Engineer: The target is a DUF6930 domain-containing protein from Gammaproteobacteria: MLGFINLELMLPIDPAQFTNNEAWLLLQLNDVPVQTTQDGDFNALAIMELSTGMIFGMEMVRVTESEMSEFQSRKLLAAAEAQAGSRPQQLFIDSERKADNVSSVATAMGISIERAPSDELAPLSREARDGFAAHISRGPP

The starting design is a 66-residue minibinder: DEIEILLKYYRELADILSSYSPKTAAEFLIQLYNLIYGGEPPLSPEEIEELEKILEEEIKEYRKKQ

Modelled complex:
């Protein structure tokens, strides 16, 4: 396998490679923008714990914005840390997503940024949706 | 009942949704439901209006705690 530049290097990220709370993924939950009558359209971005698929937080980001703001990034990462009880070692982000603000905030928190191609991340989106649904069905305390 | 499910989503997301009008919050919740379950919640226009009224009160209460 040495020296190969081929499709084998595009293998999906395997959740079993991570211990609990070792790595998070920033992902977009929606395929089609969330449309609202009064406030325009949004994308729903979430933090997922990679080994379990558990969602630790979410933000609404206007489709007219190229990325999450610094304020939203601080809020999302702080909420995820509070939910998880600690910070991860790594935050995975789709290599094609503009994510300068969340990357800067995460780096200031001591979290390494790992960029991965969409092909490696796509299978995890279903797991995230299932994890979010399961979390909500338990109800708030 | 579907309104109770959507209110559970609201309460989990109140830190985000309380910054918007009840109408926007309801629209977001309905579309989030569709994303997760693969179909829109079966709500009549009257039930959507009821949801918006309940959200208005819950948003007001959340904002007071902030």
């Amino acid at each position: 396998m040495l020296g190969f530049i081929n499709l084998e290097l595009m293998l999906p990220i395997d959740p079993a490679q991570f211990t609990n709370n070792e790595a998070w993924l920033l992902l977009q939950l929606n395929d089609v923008p969330v449309q609202t009558t009064q406030d325009g359209d949004f994308n729903a971005l979430a933090i997922m714990e990679l080994s379990t698929g558990m969602i630790f937080g979410m933000e609404m980001v206007r489709v007219t914005e190229s990325e999450m703001s610094e304020f939203q990034s601080r809020k999302l990462l702080a909420a995820a840390e509070a939910q998880a009880g600690s910070r991860p070692q790594q935050l995975f982000i789709d290599s094609e997503r503009k994510a300068d603000n969340v990357s800067s905030v995460a780096t200031a928190m001591g979290i390494s940024i790992e960029r991965a191609p969409s092909d490696e991340l796509a299978p995890l989106s279903r797991e995230a949706r299932d994890g979010f649904a399961a979390h909500i069905s338990r109800g708030p305390p | 009942d579907e309104i109770e499910i959507l209110l559970k989503y609201y309460r989990e997301l109140a830190d985000i949704l309380s910054s918007y009008s009840p109408k926007t919050a309801a629209e977001f919740l309905i579309q989030l439901y569709n994303l997760i379950y693969g179909g829109e919640p079966p709500l009549s226009p009257e039930e959507i209006e009821e949801l918006e009224k309940i959200l208005e009160e819950e948003i007001k209460e959340y904002r007071k705690k902030q």

How does it sit?

Analyst: Every structure and outcome here is a computational prediction, with nothing measured in an assay. The binder's first helix lies against the target's helical F132, H135 and I136 and its strand residues M58 and M60. A connecting loop reaches target Q38, D39 and F42. The second helix follows the target's V34 to T37 loop and ends near L29, R129 and A133.

Engineer: The first round changes the binder's K to T at position 8 and Y to W at position 9. Is that worth keeping?

Analyst: Not especially; predicted binding barely changes, so the start remains the running best. In the first helix, T8 only grazes target I136, as lysine does. W9 keeps tyrosine's contact with I136 but loses F132, so the larger ring brings no evident gain.

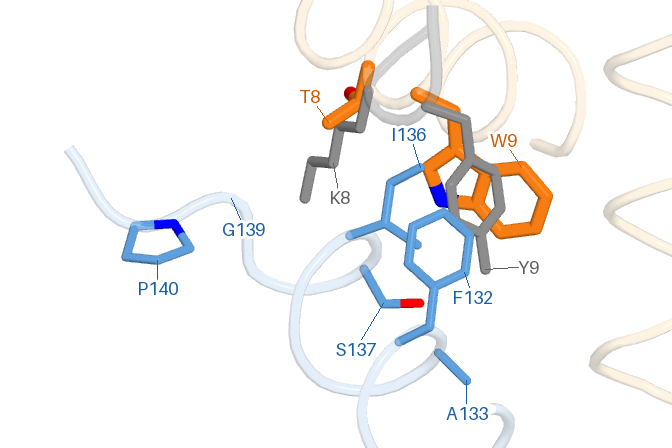
Y9W and K8T near target F132 and I136, with old side chains gray, new ones orange and target residues blue. The close-ups each come from a single predicted structure, whose polar contacts are dashed; the text goes by what most predictions agree on, which may be fewer bonds.

Engineer: Which way do K to R at position 8 and Q to M at position 31 shift affinity?

Analyst: Downward, by prediction. R8 finds no lasting partner. M31, in the second helix, still touches target V34 but loses glutamine's contact and backbone hydrogen bond with Q35. Binder Y9 and L13 also lose target F132. The missing bond may matter, though either substitution could be responsible.

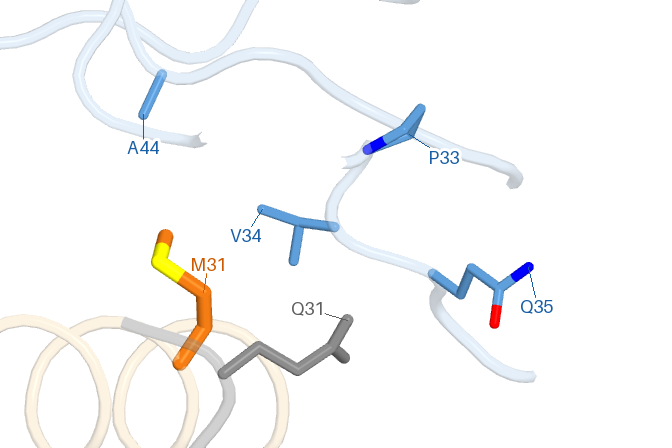
Q31M beside target V34 and Q35.

Engineer: Would E to N at position 27 bind better or worse than the running best?

Analyst: Far worse, in the prediction. Binder E27 rests against target T36 and T37, hydrogen bonding to both the backbone and side chain of T37. With asparagine, no reliable binding arrangement emerges. A charged carboxylate accepts hydrogen bonds more strongly than a neutral amide, which may explain the loss.

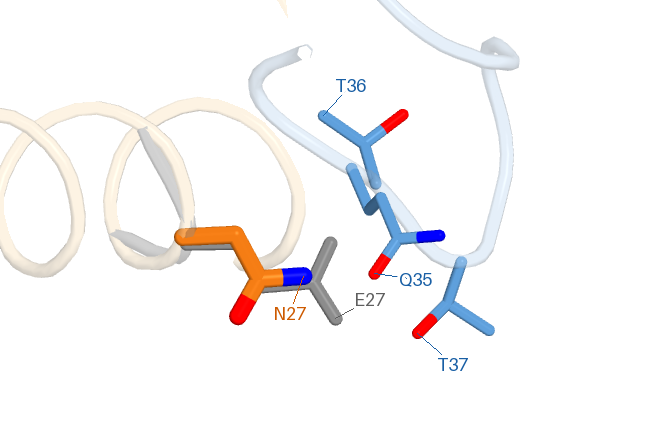
E27N laid onto the earlier design's pose, near target T36 and T37.

Engineer: Would L to Q at position 32 leave binding unaffected?

Analyst: No, predicted binding drops. Leucine in the second helix sits against target F132, whereas glutamine only brushes it and V34. Binder L13 loses F132 too, and E12 loses target I136. A polar amide probably suits this greasy patch poorly.

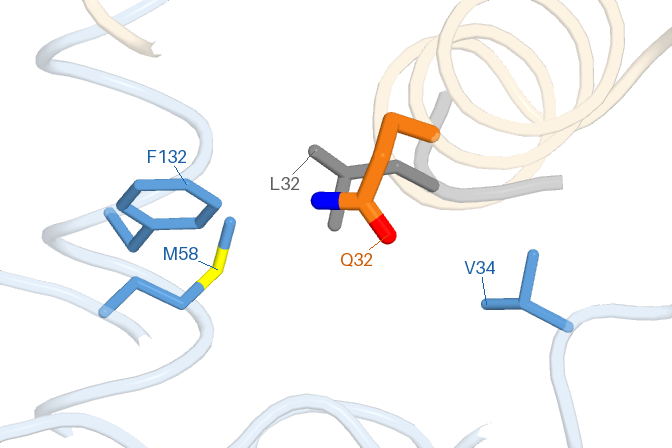
L32Q among target V34, M58 and F132.

Engineer: Are E to L at position 27 and L to D at position 35 worth adopting?

Analyst: No, computed binding falls sharply, and the binder's placement becomes uncertain. Leucine's side chain cannot make E27's hydrogen bonds to target T37. Aspartate puts a charge where L35 leans on target L29, N30 and R129. Either could do harm.

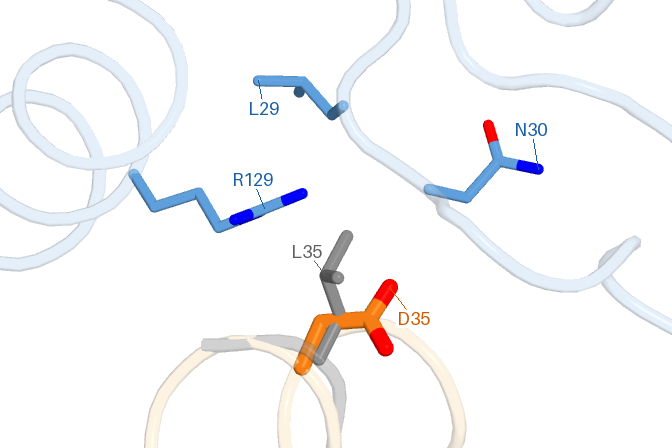
L35D laid onto the earlier design's pose, near target L29, N30 and R129.

Engineer: Where does affinity go with Y to K at position 9 and S to V at position 21?

Analyst: It is expected to fall steeply, and no dependable complex is found. Lysine brings a charge to the nonpolar target pair F132 and I136. Valine removes the hydroxyl from binder loop residue S21, which hydrogen bonds to target Q38. Their effects can't be separated.

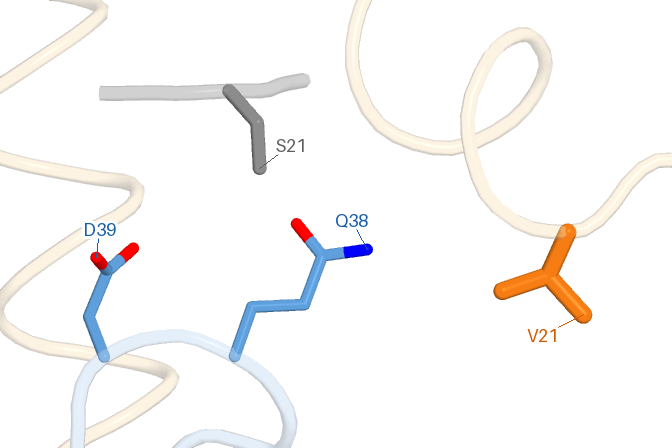
S21V laid onto the earlier design's pose, beside target Q38 and D39.

Engineer: How do L to W at position 17 and L to Y at position 32 compare with the running best?

Analyst: Much worse, as modelled, with no trustworthy pose. Binder L17 only skims target M60, while L32 meets target F132. Large rings might crowd the interface or the binder's own core.

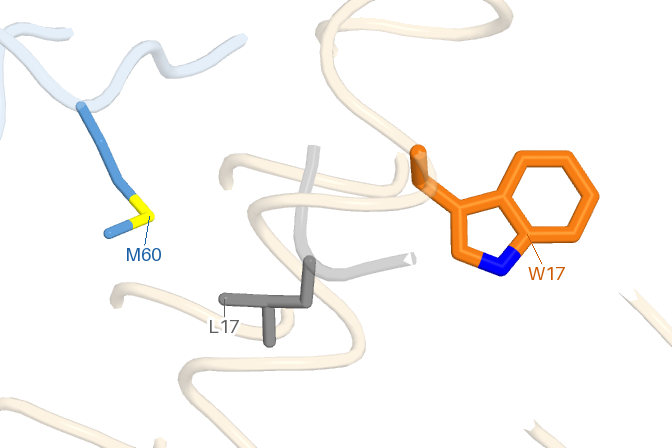
L17W laid onto the earlier design's pose, near target M60.

Engineer: Is binding indifferent to L to F at position 13 and S to E at position 19?

Analyst: No, predicted binding rises, and this becomes the running best. Both lie in the first helix. F13 keeps leucine's partners, target M58 and F132, while offering a broader surface. E19 forms a salt bridge with target K75, where serine has no regular partner. Binder Y37 also reaches target A133, although I16 loses M58. This round can't divide the credit.

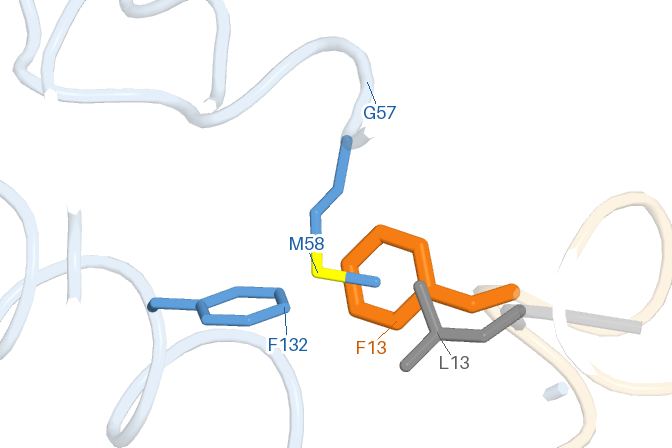
L13F beside target G57, M58 and F132.

Engineer: Should Y to W at position 20 and E to D at position 27 be kept?

Analyst: No, predicted binding declines greatly, and the pose is unresolved. Binder loop residue Y20 nestles against target D39, F42 and M60, where tryptophan may be too bulky. Aspartate keeps E27's charge with less reach toward target T37. The pair alone doesn't show which matters.

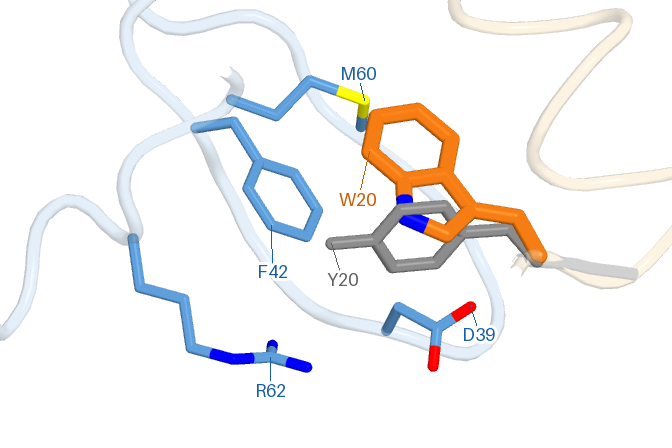
Y20W laid onto the earlier design's pose, among target D39, F42, M60 and R62.

Engineer: Which direction follows from Y to P at position 9 and R to Q at position 11?

Analyst: Downward; affinity likely drops. P9 keeps target I136 but loses F132, and Q11 gives up arginine's faint touch on target P141. Binder K8 and Y37 lose contacts too. Proline lacks the backbone hydrogen a helix needs, so it may disturb the first helix.

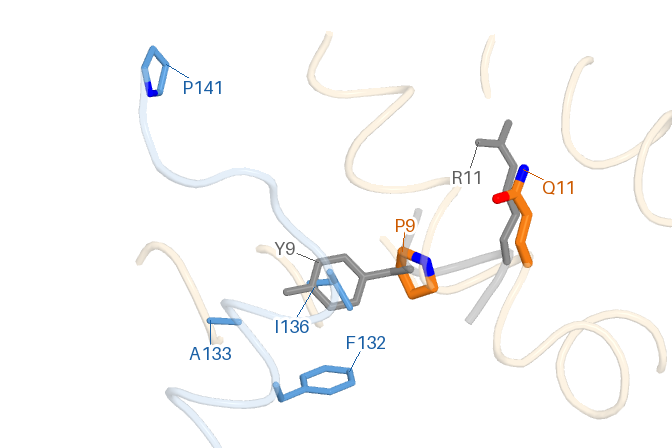
Y9P and R11Q near target F132, I136 and P141.

Engineer: Is Y to M at position 9, alone, better or worse?

Analyst: Better by prediction, making it the new running best. M9 touches target F132 and I136, just as tyrosine does. Meanwhile binder E12 gains a hydrogen bond to target Q83, and binder I36 reaches target R129. A flexible nonpolar chain may let its neighbours settle more closely.

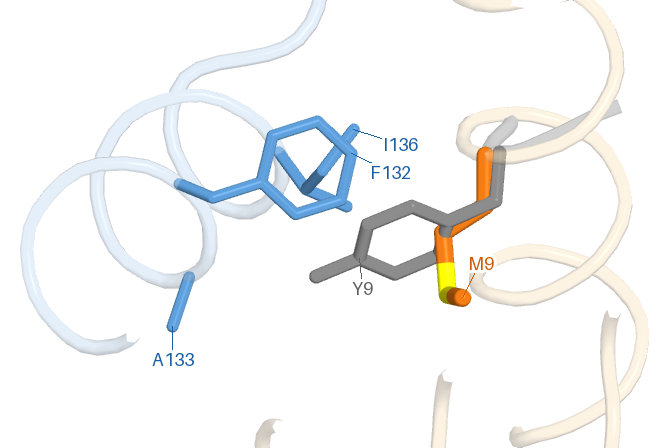
Y9M beside target F132, A133 and I136.

Engineer: Would I to T at position 16 and L to I at position 35 leave binding as it is?

Analyst: No, computed binding improves, and both carry forward. Binder I16 lies against target E59, M60 and K75. Threonine gives up K75 but adds hydrogen bonds to E59 and the M58 backbone, suggesting that a small hydroxyl-bearing residue suits this strand. Binder L35 by now touches only target N30, while isoleucine also reaches L29 and R129. Either or both may help.

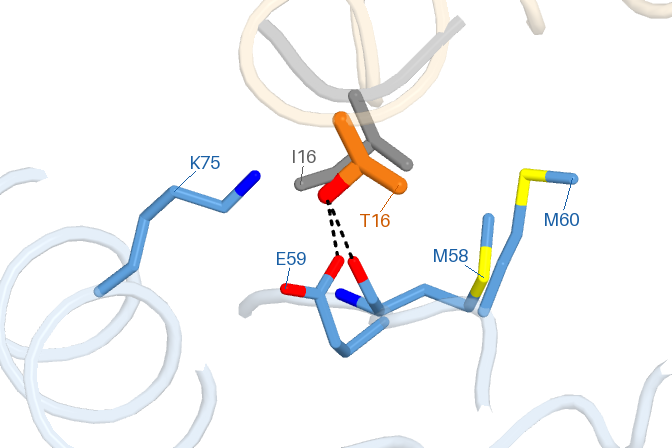
I16T beside target M58, E59, M60 and K75.

Engineer: Is going back from F to L at position 13 worthwhile?

Analyst: No, predicted binding declines. Phenylalanine now spans target I55, G57, M58 and F132, while leucine holds only M58. Binder E12 also loses its bond to target Q83. This isolates the ring's value in the current design, probably from filling the space between strand and helix.

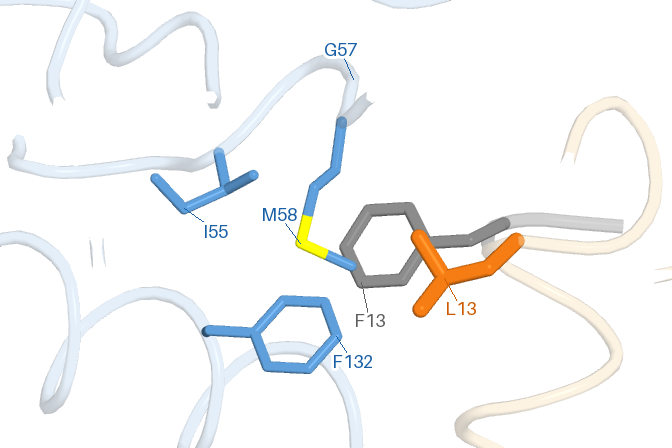
F13L among target I55, G57, M58 and F132.

Engineer: How does affinity move with K to W at position 8 and T to Q at position 24?

Analyst: Far downward, by prediction. Binder K8 now lies along target I136, P140 and P141 and hydrogen bonds to the G139 backbone; tryptophan loses that bond and P141. Q24, in the second helix, keeps threonine's bond to target D39 but loses T36. Binder T16 and Y20 both lose target M60, suggesting the extra bulk unsettles a wider area.

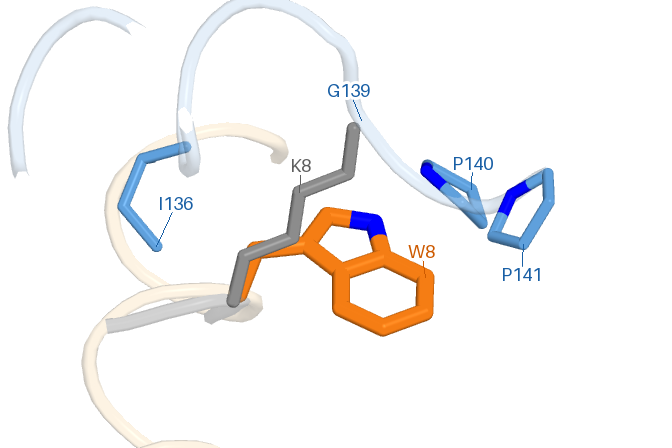
K8W beside target I136, G139, P140 and P141.

Engineer: Are D to N at position 15 and E to D at position 27 better or worse than the running best?

Analyst: Neither; they are predicted to bind about the same and aren't carried forward. N15 preserves a hydrogen bond to target K75 that involves backbone. D27 keeps the hydrogen bonds to target T37, despite less surface contact. So a shorter acid seems tolerable, which points toward W20 in the earlier pair, although the surrounding design differs.

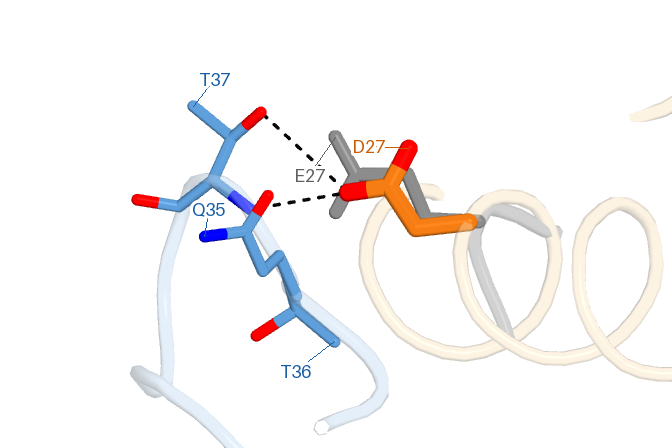
E27D beside target T36 and T37.

Engineer: Would K to R at position 23 leave binding unaffected?

Analyst: Yes, essentially, in the prediction, so lysine stays. Both long, positive side chains rest against target Q38 from the start of the second helix, and arginine finds no additional partner.

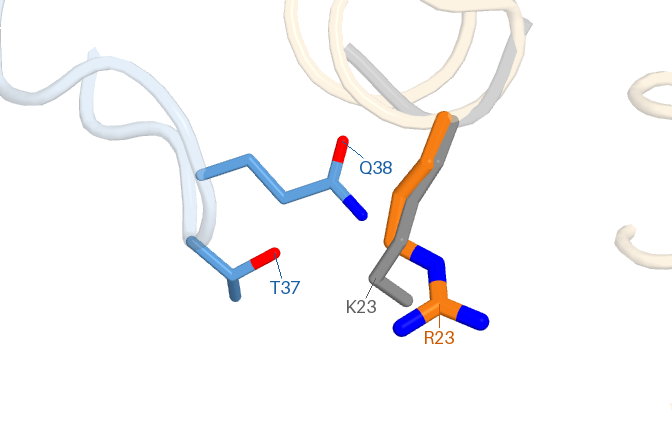
K23R near target T37 and Q38.

Engineer: Are F to Y at position 13 and L to K at position 17 worth keeping?

Analyst: No, modelled binding falls heavily and the binder shifts. Y13 touches target M58 and M60, losing I55, G57 and F132. K17 loses leucine's light touch on M60, and binder K8 and E12 lose their bonds to target G139 and Q83. Burying a hydroxyl or a charge could explain it.

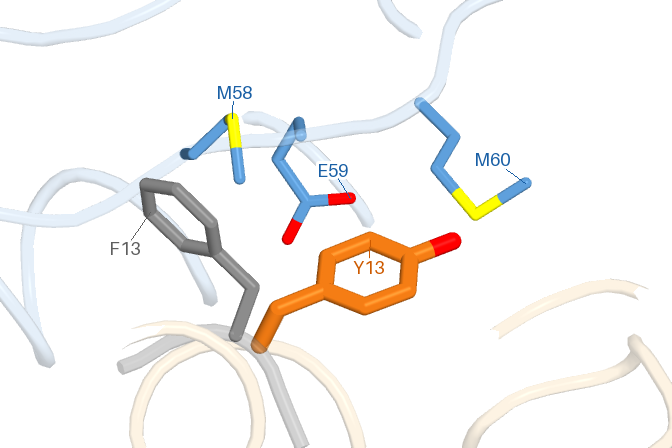
F13Y near target M58, E59 and M60, with the old binder laid onto the new pose.

Engineer: Which design is best overall?

Analyst: The one carrying M9, F13, T16, E19 and I35, with a confidently modelled interface and far better predicted binding than the start: DEIEILLKMYREFADTLSEYSPKTAAEFLIQLYNIIYGGEPPLSPEEIEELEKILEEEIKEYRKKQ

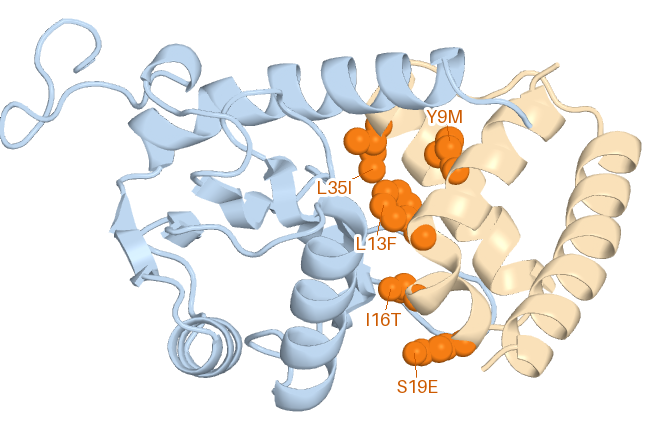
The final complex, with the target pale blue, the binder pale orange and side chains that differ from the start as orange spheres.

Engineer: What does this target want from a binder?

Analyst: The predictions favor nonpolar cover for target M58, F132 and I136: methionine at binder position 9, phenylalanine at 13 and leucine at 32, with the unvaried F28 against target V34, M58 and M60. They also favor an acid at 27 to bond with target T37.

With less certainty, because the evidence comes from paired substitutions, they favor T16 against the target strand, E19 opposite target K75 and I35 near target L29. They also support keeping binder K8, Y20, S21, T24 and Q31, which engage the target's loops.

They disfavor a neutral residue at 27, glutamine at 32 and shrinking 13 to leucine. Proline or lysine at 9, tyrosine at 13 and extra bulk at 17, 20, 24 or 32 appear only in pairs predicted to bind worse, so they are best avoided until examined singly.